Scientist: What surface does the binder cover on this target, a DUF6941 family protein from Staphylococcaceae?

Colleague: Mostly β-strands and their adjoining loops. One binder strand pairs with an exposed target strand, while helices rest on an acidic patch and an aromatic one nearby. Every structure and outcome here is computed rather than measured, with each mutation's effect inferred from the predicted interface.

Scientist: The target sequence is: MTKVKFIFCDNVEVIESLNHNVQYQITNPIEFIRLKTIPTYFSISMLIVLKDLLNKEETQLTLKIKNPNNVDIYDSGRNPIKPIPSNETFNVNVDLKNLFFDVVGDYKVQLFLDDNLTGEDYFTVLNE

The starting design, a 91-residue minibinder, is: SKKIKKGEYQNGQYYISIKAGFLPPELNRALGESKDPEEQKRLEELQKELEKEQEKRLKEAEKIKDEKERRKFYLEMYLDAKKKIEEFLSQ

This is the structural model for those sequences.
């Protein structure tokens, strides 16, 4: 069963270290976003880690974000990913610059693989 | 350190990057669903045009000191972009 973890933050970078290891620089992990005014544009990043992905053929990945009224504010569209050997992780680096935030509350983040909801989490937007 | 190229397999990990929350979701959705290369090209051109306009308007918004005026400006930016996308998709 595929395990999905979301890490919300201000920025994610994927870098190669001097030892040729892949590393993730996560700047300011967050649970809440405090905005002085709404509606507004604001940037959010996330690292999504998929473990035990058992895809034997090309899989279509879709990321959606819904506001507290269940209205889509972000849809990645379909993104093809190649089959991944078993027991490996697949990482998605998401950098959403200037996402439009229109209401206060819990924003639902949904990851779909071939139109199947595979992982879900939320972050909370507060006014002041 | 050196940034890793999108889509490369390294050390038992795949990496892909999903960018841009700047425009209303209808555009990326249409791009992902399109099977016509000519339509995809037109949608990508619209995306670049709208991203340029939105970047310009964000800079203008930074100069608005009154908070109520700035909120209205942000809402208009979003609705204008959404309207342009919807008009394009209805053709």
């Amino acid at each position: 069963m595929t395990k999905v973890k979301f890490i919300f933050c201000d920025n994610v970078e994927v870098i190669e270290s001097l030892n040729h290891n892949v590393q993730y620089q996560i700047t300011n992990p967050i649970e809440f976003i405090r905005l002085k005014t709404i509606p507004t544009y604001f940037s959010i990043s996330m690292l999504i880690v998929l473990k035990d992905l058992l895809n034997k053929e090309e899989t279509q990945l879709t990321l959606k974000i819904k506001n507290p009224n269940n209205v889509d504010i972000y849809d990645s569209g379909r993104n093809p990913i190649k089959p991944i050997p078993s027991n490996e992780t697949f990482n998605v680096n998401v950098d959403l610059k200037n996402l439009f935030f229109d209401v206060v509350g819990d924003y639902k983040v949904q990851l779909f693989l071939d139109d199947n909801l595979t992982g879900e989490d939320y972050f909370t937007v507060l006014n002041e | 350190s050196k940034k890793i190229k999108k889509g490369e397999y390294q050390n038992g990990q795949y990496y892909i990057s999903i960018k841009a929350g700047f425009l209303p979701p209808e555009l990326n959705r249409a791009l992902g669903e399109s099977k016509d290369p000519e339509e995809q090209k037109r949608l990508e051109e619209l995306q670049k045009e709208l991203e340029k306009e939105q970047e310009k308007r964000l800079k203008e918004a930074e100069k608005i000191k009154d908070e109520k005026e700035r909120r209205k400006f942000y809402l208009e930016m979003y609705l204008d972009a959404k309207k342009k996308i919807e008009e394009f998709l209805s053709q």

Each step mutates the incumbent, the best binder so far. In helix 3, Glu67 rests against target Thr37. Does Glu67His confer improved recognition of the target?

Colleague: No; predicted recognition is unaffected, and the starting design stays. Histidine also lies against Thr37, so that contact seems not to need a negative charge.

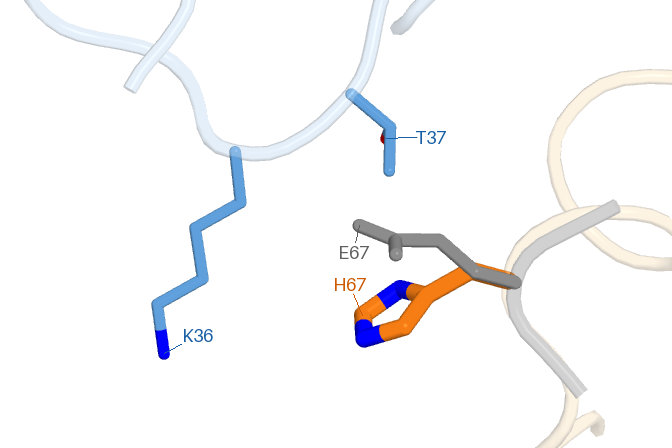
Glu67His near target Lys36 and Thr37, with the old side chain gray, the new one orange and target residues blue. Throughout, dashed lines are the polar contacts of just the one model drawn; only those that persist from model to model count as bonds in the text.

Scientist: Ile18, in the pairing strand, contacts target Tyr74, Ser76, Val92 and Val94, with backbone hydrogen bonds to Asn93 and Asp95. Does Ile18Tyr leave binding intact?

Colleague: Yes, essentially untouched in the model, so isoleucine stays. Tyrosine keeps Ser76 and Asp95 and hydrogen-bonds to target Asn79, but gives up the other contacts. Gain and loss may cancel.

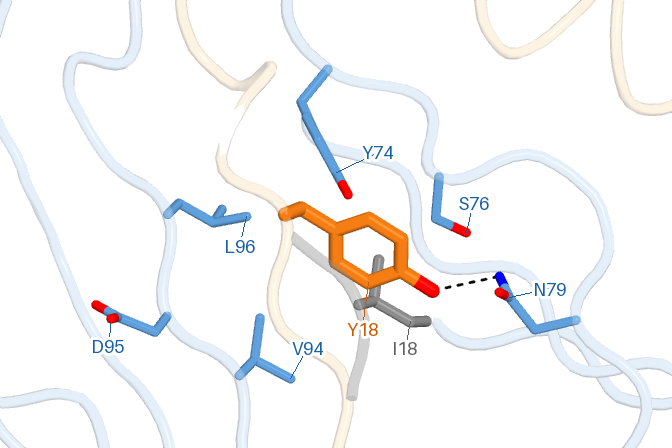
Ile18Tyr near target Ser76, Asn79 and Val94, with the old binder laid onto the new pose.

Scientist: Gln10, in the first strand, hydrogen-bonds to target Glu16. What does Gln10Tyr do to affinity?

Colleague: Nothing meaningful; predicted affinity holds steady, and the incumbent remains. Tyrosine keeps the bond and leans on target Glu16 and Val22, apparently to little benefit.

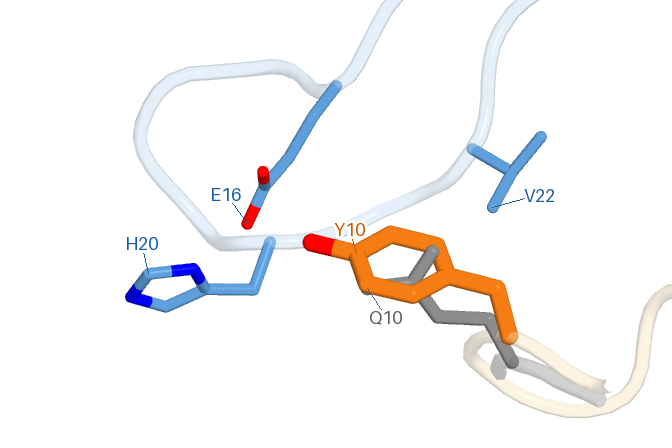
Gln10Tyr with target Glu16, His20 and Val22.

Scientist: Tyr14 contacts target Ile84 and Phe90 and pairs with Asn91. Tyr15 touches target Val14 and Asn93, and Phe22 touches target Tyr41 and Asn98. Do Tyr14Asp, Tyr15Phe and Phe22Trp together give better affinity than the incumbent has?

Colleague: No, poorer predicted affinity, so they are dropped. Aspartate loses Ile84, phenylalanine loses Asn93 and tryptophan loses Tyr41. Putting a charge beside greasy Phe90 could be costly, but no mutation can be blamed alone.

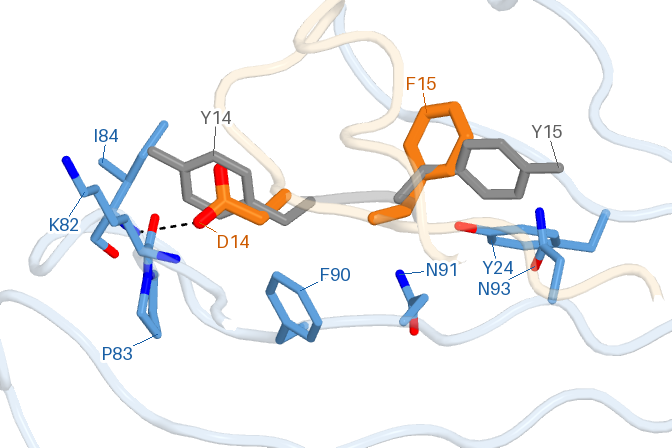
Tyr14Asp and Tyr15Phe near target Ile84, Phe90, Asn91 and Asn93.

Scientist: Ile16, in the pairing strand, sits against target Leu61, Phe90 and Val92, its backbone bonded to Asn93. Does Ile16Leu improve recognition?

Colleague: Yes, predicted recognition improves, and this becomes the incumbent. Leucine keeps Leu61 and the backbone bond but loses Phe90 and Val92 in this model, so the contacts don't explain the gain. Branching farther from the backbone may simply fit better.

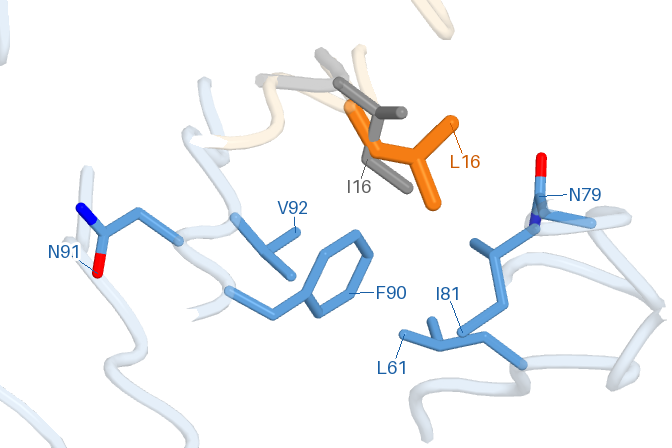
Ile16Leu among target Leu61, Phe90 and Val92.

Scientist: Gly12, in the loop before that strand, only grazes target Glu88 and Thr89. Does Gly12Arg leave binding intact?

Colleague: No, it impairs predicted binding, and glycine stays. Arginine just brushes target His20 and Glu88, forming no salt bridge. The loop may need a backbone shape that glycine adopts more easily.

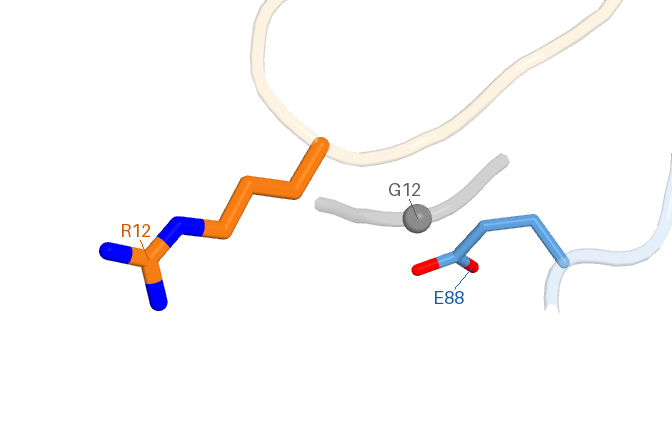
Gly12Arg beside target Glu88.

Scientist: Next door, Gln13 now hydrogen-bonds to target Asn91. What does Gln13Ala do to affinity?

Colleague: It lowers predicted affinity and is discarded. Alanine touches target Val22 but has no polar side chain to offer Asn91. Losing that bond may be what matters in this design.

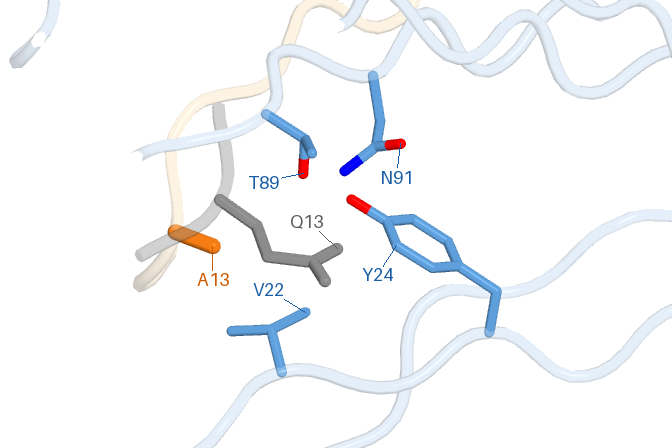
Gln13Ala near target Val22, Tyr24 and Asn91.

Scientist: At the strand's far end, the backbones of Ala20 and Gly21 bond to target Asp95 and Lys97 respectively. Glu67 now hydrogen-bonds to target Thr37. Do Ala20Gln, Gly21Ile and Glu67Asp give better affinity than the incumbent's?

Colleague: No, the computed affinity is poorer, so none is kept. Gln20 bonds to target Tyr74, Asp95 and Lys97, but Ile21 hardly reaches Lys97, and binder Asp67 and Arg71 both lack their earlier hydrogen bonds to Thr37. Bulk may disturb the strand's end, though the effects can't be separated.

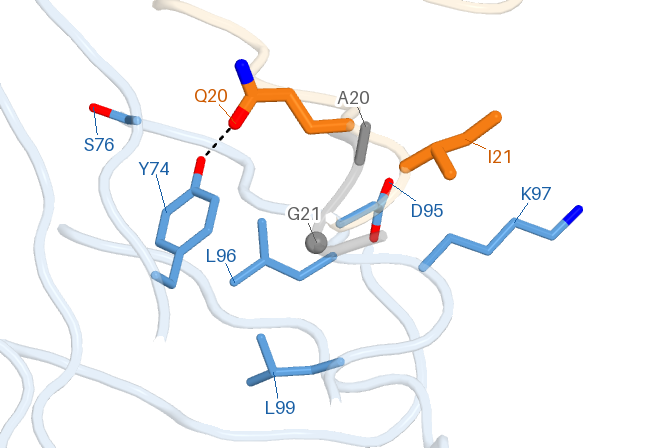
Ala20Gln and Gly21Ile near target Tyr74, Asp95 and Lys97.

Scientist: Pro25, in helix 1, lies along target Asp72, Ile73, Tyr74 and Asp75. Does Pro25Val improve recognition?

Colleague: No, predicted recognition worsens sharply, and proline stays. Valine touches the same residues, but binder Asn28 loses its hold on target Ser76 and the Asp75 backbone. Proline's rigid ring probably sets up the start of the helix and positions what follows.

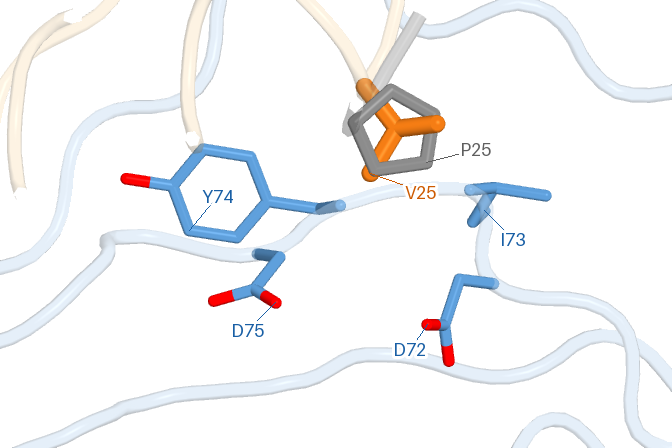
Pro25Val against target Asp72, Ile73, Tyr74 and Asp75.

Scientist: Farther along that helix, Gly32 scarcely meets target Arg78. Does Gly32Trp leave binding intact?

Colleague: No, modelled binding suffers, so the incumbent stands. Tryptophan presses on target Gly77 and Arg78, while binder Asn28 loses contact with target Ser76. So large a ring may wedge the helix away.

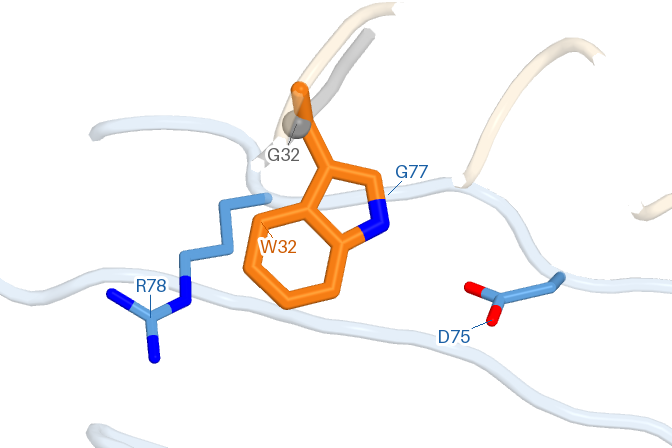
Gly32Trp near target Asp75, Gly77 and Arg78.

Scientist: Phe22, in the loop after the strand, touches target Asn98 and makes a backbone bond to Lys97. Gly32 still just skims target Arg78. What do Phe22Ala and Gly32Ser do to affinity?

Colleague: They raise predicted affinity, and both are carried forward. Ala22 keeps the backbone bond and meets target Leu99, while Ser32 settles against Arg78. Binder Ala20 gains a backbone bond to Lys97, and binder Tyr78 one to target Tyr41. Small side chains may allow closer seating, but the credit belongs to the pair.

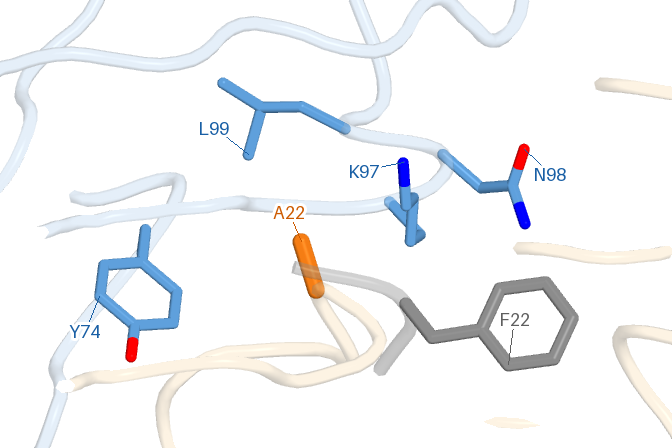
Phe22Ala near target Lys97, Asn98 and Leu99.

Scientist: Asn11, in the first strand, and Glu33, in helix 1, have no steady target contact here. Glu67 hydrogen-bonds to target Thr37. Do Asn11Gln, Glu33Asp and Glu67Asp give better affinity than the incumbent's?

Colleague: Yes, better predicted affinity, making this the new incumbent. Asp33 forms a salt bridge with target Arg78. Gln11 finds no steady partner, and Asp67 keeps the Thr37 bond, although binder Arg71 loses its own. The new charge pair is a plausible cause, but it isn't isolated.

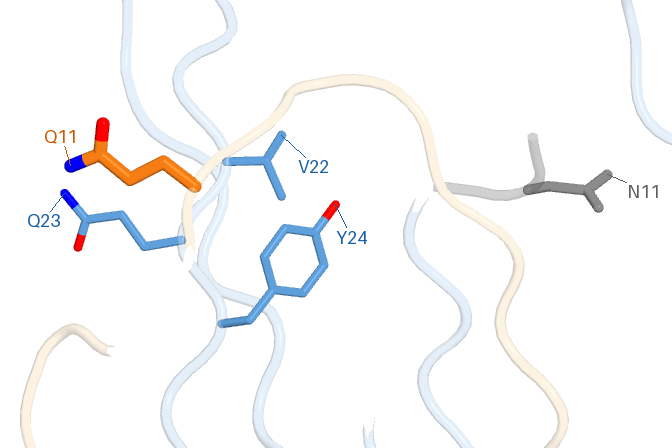
Asn11Gln near target Val22, Gln23 and Tyr24, with the old binder laid onto the new pose.

Scientist: Near the binder's N-terminus, Ile4 and Gln11 lack steady contacts, and Gln13 now only brushes target Val22. Do Ile4Leu, Gln11Glu and Gln13Lys improve recognition?

Colleague: No; predicted recognition is about the same, and they aren't kept. Leu4 reaches target Pro29, Glu11 hydrogen-bonds to Gln23, and Lys13 grazes His20 and Val22. These fringe contacts seem to add little, and Gln13 had no Asn91 bond left to lose.

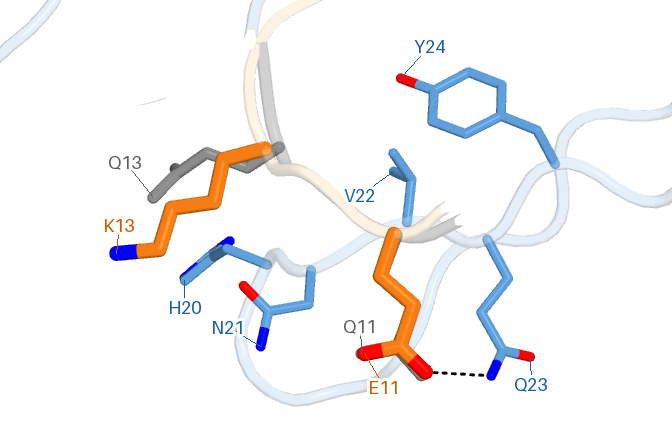
Gln11Glu and Gln13Lys near target His20, Val22 and Gln23.

Scientist: Tyr9, in the first strand, has no steady partner in the incumbent. Does Tyr9Lys leave binding intact?

Colleague: Yes, predicted binding is essentially untouched, so tyrosine stays. Lysine hydrogen-bonds to target Asn79 and the Ser76 backbone. Such bonds may barely repay the cost of displacing water and pinning a flexible side chain.

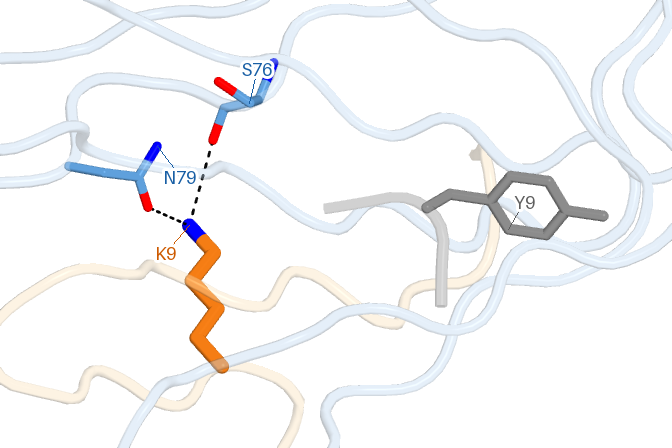
Tyr9Lys near target Ser76 and Asn79, with the old binder laid onto the new pose.

Scientist: Leu16 now contacts target Asn79, Phe90 and Val92, and Ile18 contacts Val92 and Val94, both also pairing through the backbone. Arg29, in helix 1, forms salt bridges with target Asp72 and Asp75. What do Leu16Val, Ile18Met and Arg29Phe do to affinity?

Colleague: They lower predicted affinity drastically and are rejected. The binder can't be placed reliably, so its new contacts are unknown. Phenylalanine cannot form those salt bridges, and the strand's packing changes at the same time; either or both could be responsible.

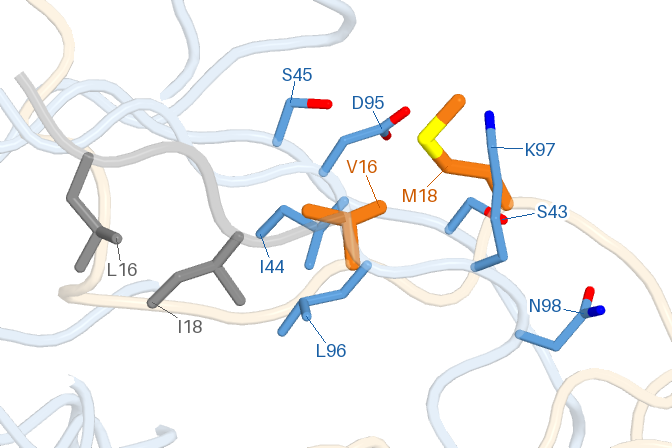
Leu16Val and Ile18Met laid onto the earlier design's pose, with target Ser43 to Ser45 and Asp95 to Asn98.

Scientist: Tyr14, just before the pairing strand, lies against target Ile84, Pro85, Glu88 and Phe90, its backbone bonded to Asn91. Does Tyr14Ile give better affinity than the incumbent's?

Colleague: No, poorer predicted affinity, and tyrosine stays. Isoleucine moves to target Val14 and Tyr24, bonding to the latter through its backbone, while binder Tyr15 and Ser17 lose contacts. The broad ring probably anchors this end of the strand, which would also fit the earlier aspartate variant.

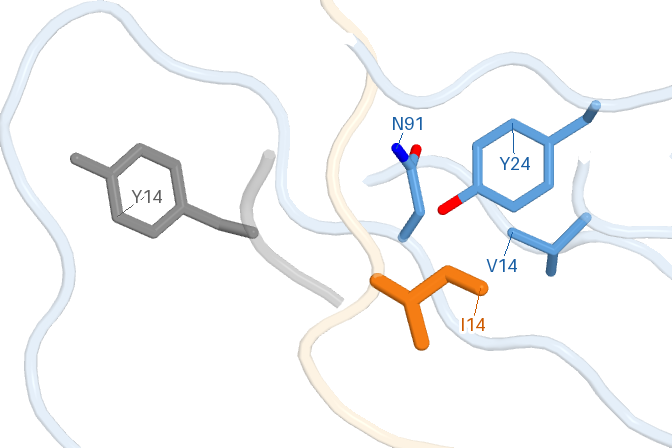
Tyr14Ile near target Val14, Tyr24 and Asn91, with the old binder laid onto the new pose.

Scientist: Return to Leu16, on target Asn79, Phe90 and Val92, and Ile18, on Val92 and Val94. Do Leu16Phe and Ile18Tyr improve recognition?

Colleague: No, predicted recognition is far worse, and both are dropped. Phe16 adds target Ile81. Tyr18 leaves the valines for target Tyr74, Ser76 and Leu96, and binder Ser17 loses its hydrogen bond to target Asn93. Ile18Tyr alone was tolerated in the starting design, so phenylalanine, or adjacent rings crowding the same face, may be the trouble.

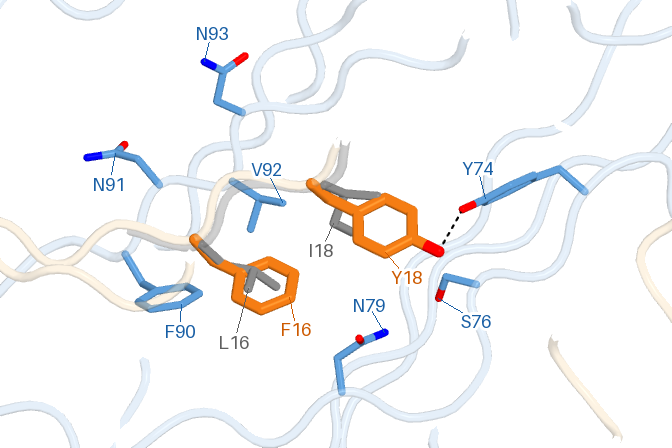
Leu16Phe and Ile18Tyr near target Tyr74, Asn79, Phe90 and Val92.

Scientist: Tyr15 contacts target Val14, Val22, Tyr24 and Asn91, while Leu16 pairs with the backbones of Asn91 and Asn93. Do Tyr15Pro and Leu16Phe leave binding intact?

Colleague: No, they impair predicted binding, so the incumbent holds. Phe16 again reaches Ile81, but Pro15 loses Asn91, as do the backbones of binder residues 14 and 16. Proline fits poorly in strands and may fray the pairing, though phenylalanine could share the blame.

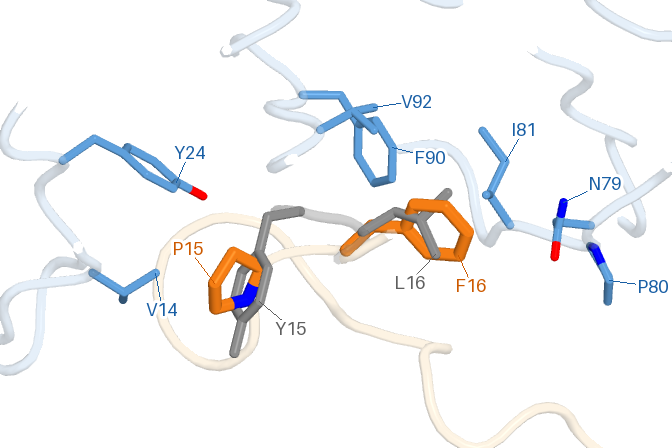
Tyr15Pro and Leu16Phe near target Val14, Tyr24, Ile81 and Phe90.

Scientist: Which design is best overall?

Colleague: The one carrying Asn11Gln, Ile16Leu, Phe22Ala, Gly32Ser, Glu33Asp and Glu67Asp. It is predicted to bind far better than the start, with a confidently modelled interface.

Its sequence is: SKKIKKGEYQQGQYYLSIKAGALPPELNRALSDSKDPEEQKRLEELQKELEKEQEKRLKEAEKIKDDKERRKFYLEMYLDAKKKIEEFLSQ

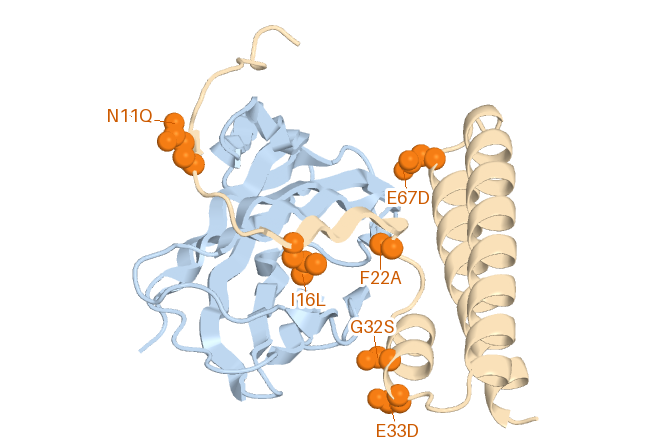
The final complex, with the target pale blue, the binder pale orange and side chains that differ from the start as orange spheres.

Scientist: So what does this target want from a binder?

Colleague: The predictions favor unbroken backbone pairing with target Asn91, Asn93, Asp95 and Lys97. On the binder, that goes with tyrosines at 14 and 15, leucine at 16 and isoleucine at 18, covering the hydrophobic surface around target Phe90, Val92 and Val94, then small residues at 20 to 22.

In binder helix 1, they favor Pro25 and complementary charges: Arg29 facing target Asp72 and Asp75, and a small Ser32 with acidic Asp33 facing target Arg78. Binder Leu58, Arg71, Tyr74, Met77 and Tyr78 cover target Thr37 to Tyr41, Asn98 and Phe100, but are never varied, so their preferences are unknown.

The predictions argue against replacing binder Gly12, Tyr14 or Pro25, and against bulk at 32. Proline at 15, phenylalanine at 16 and losing Arg29 also look risky, though those appear only in combinations. Extra contacts near the binder's N-terminus bring little predicted gain.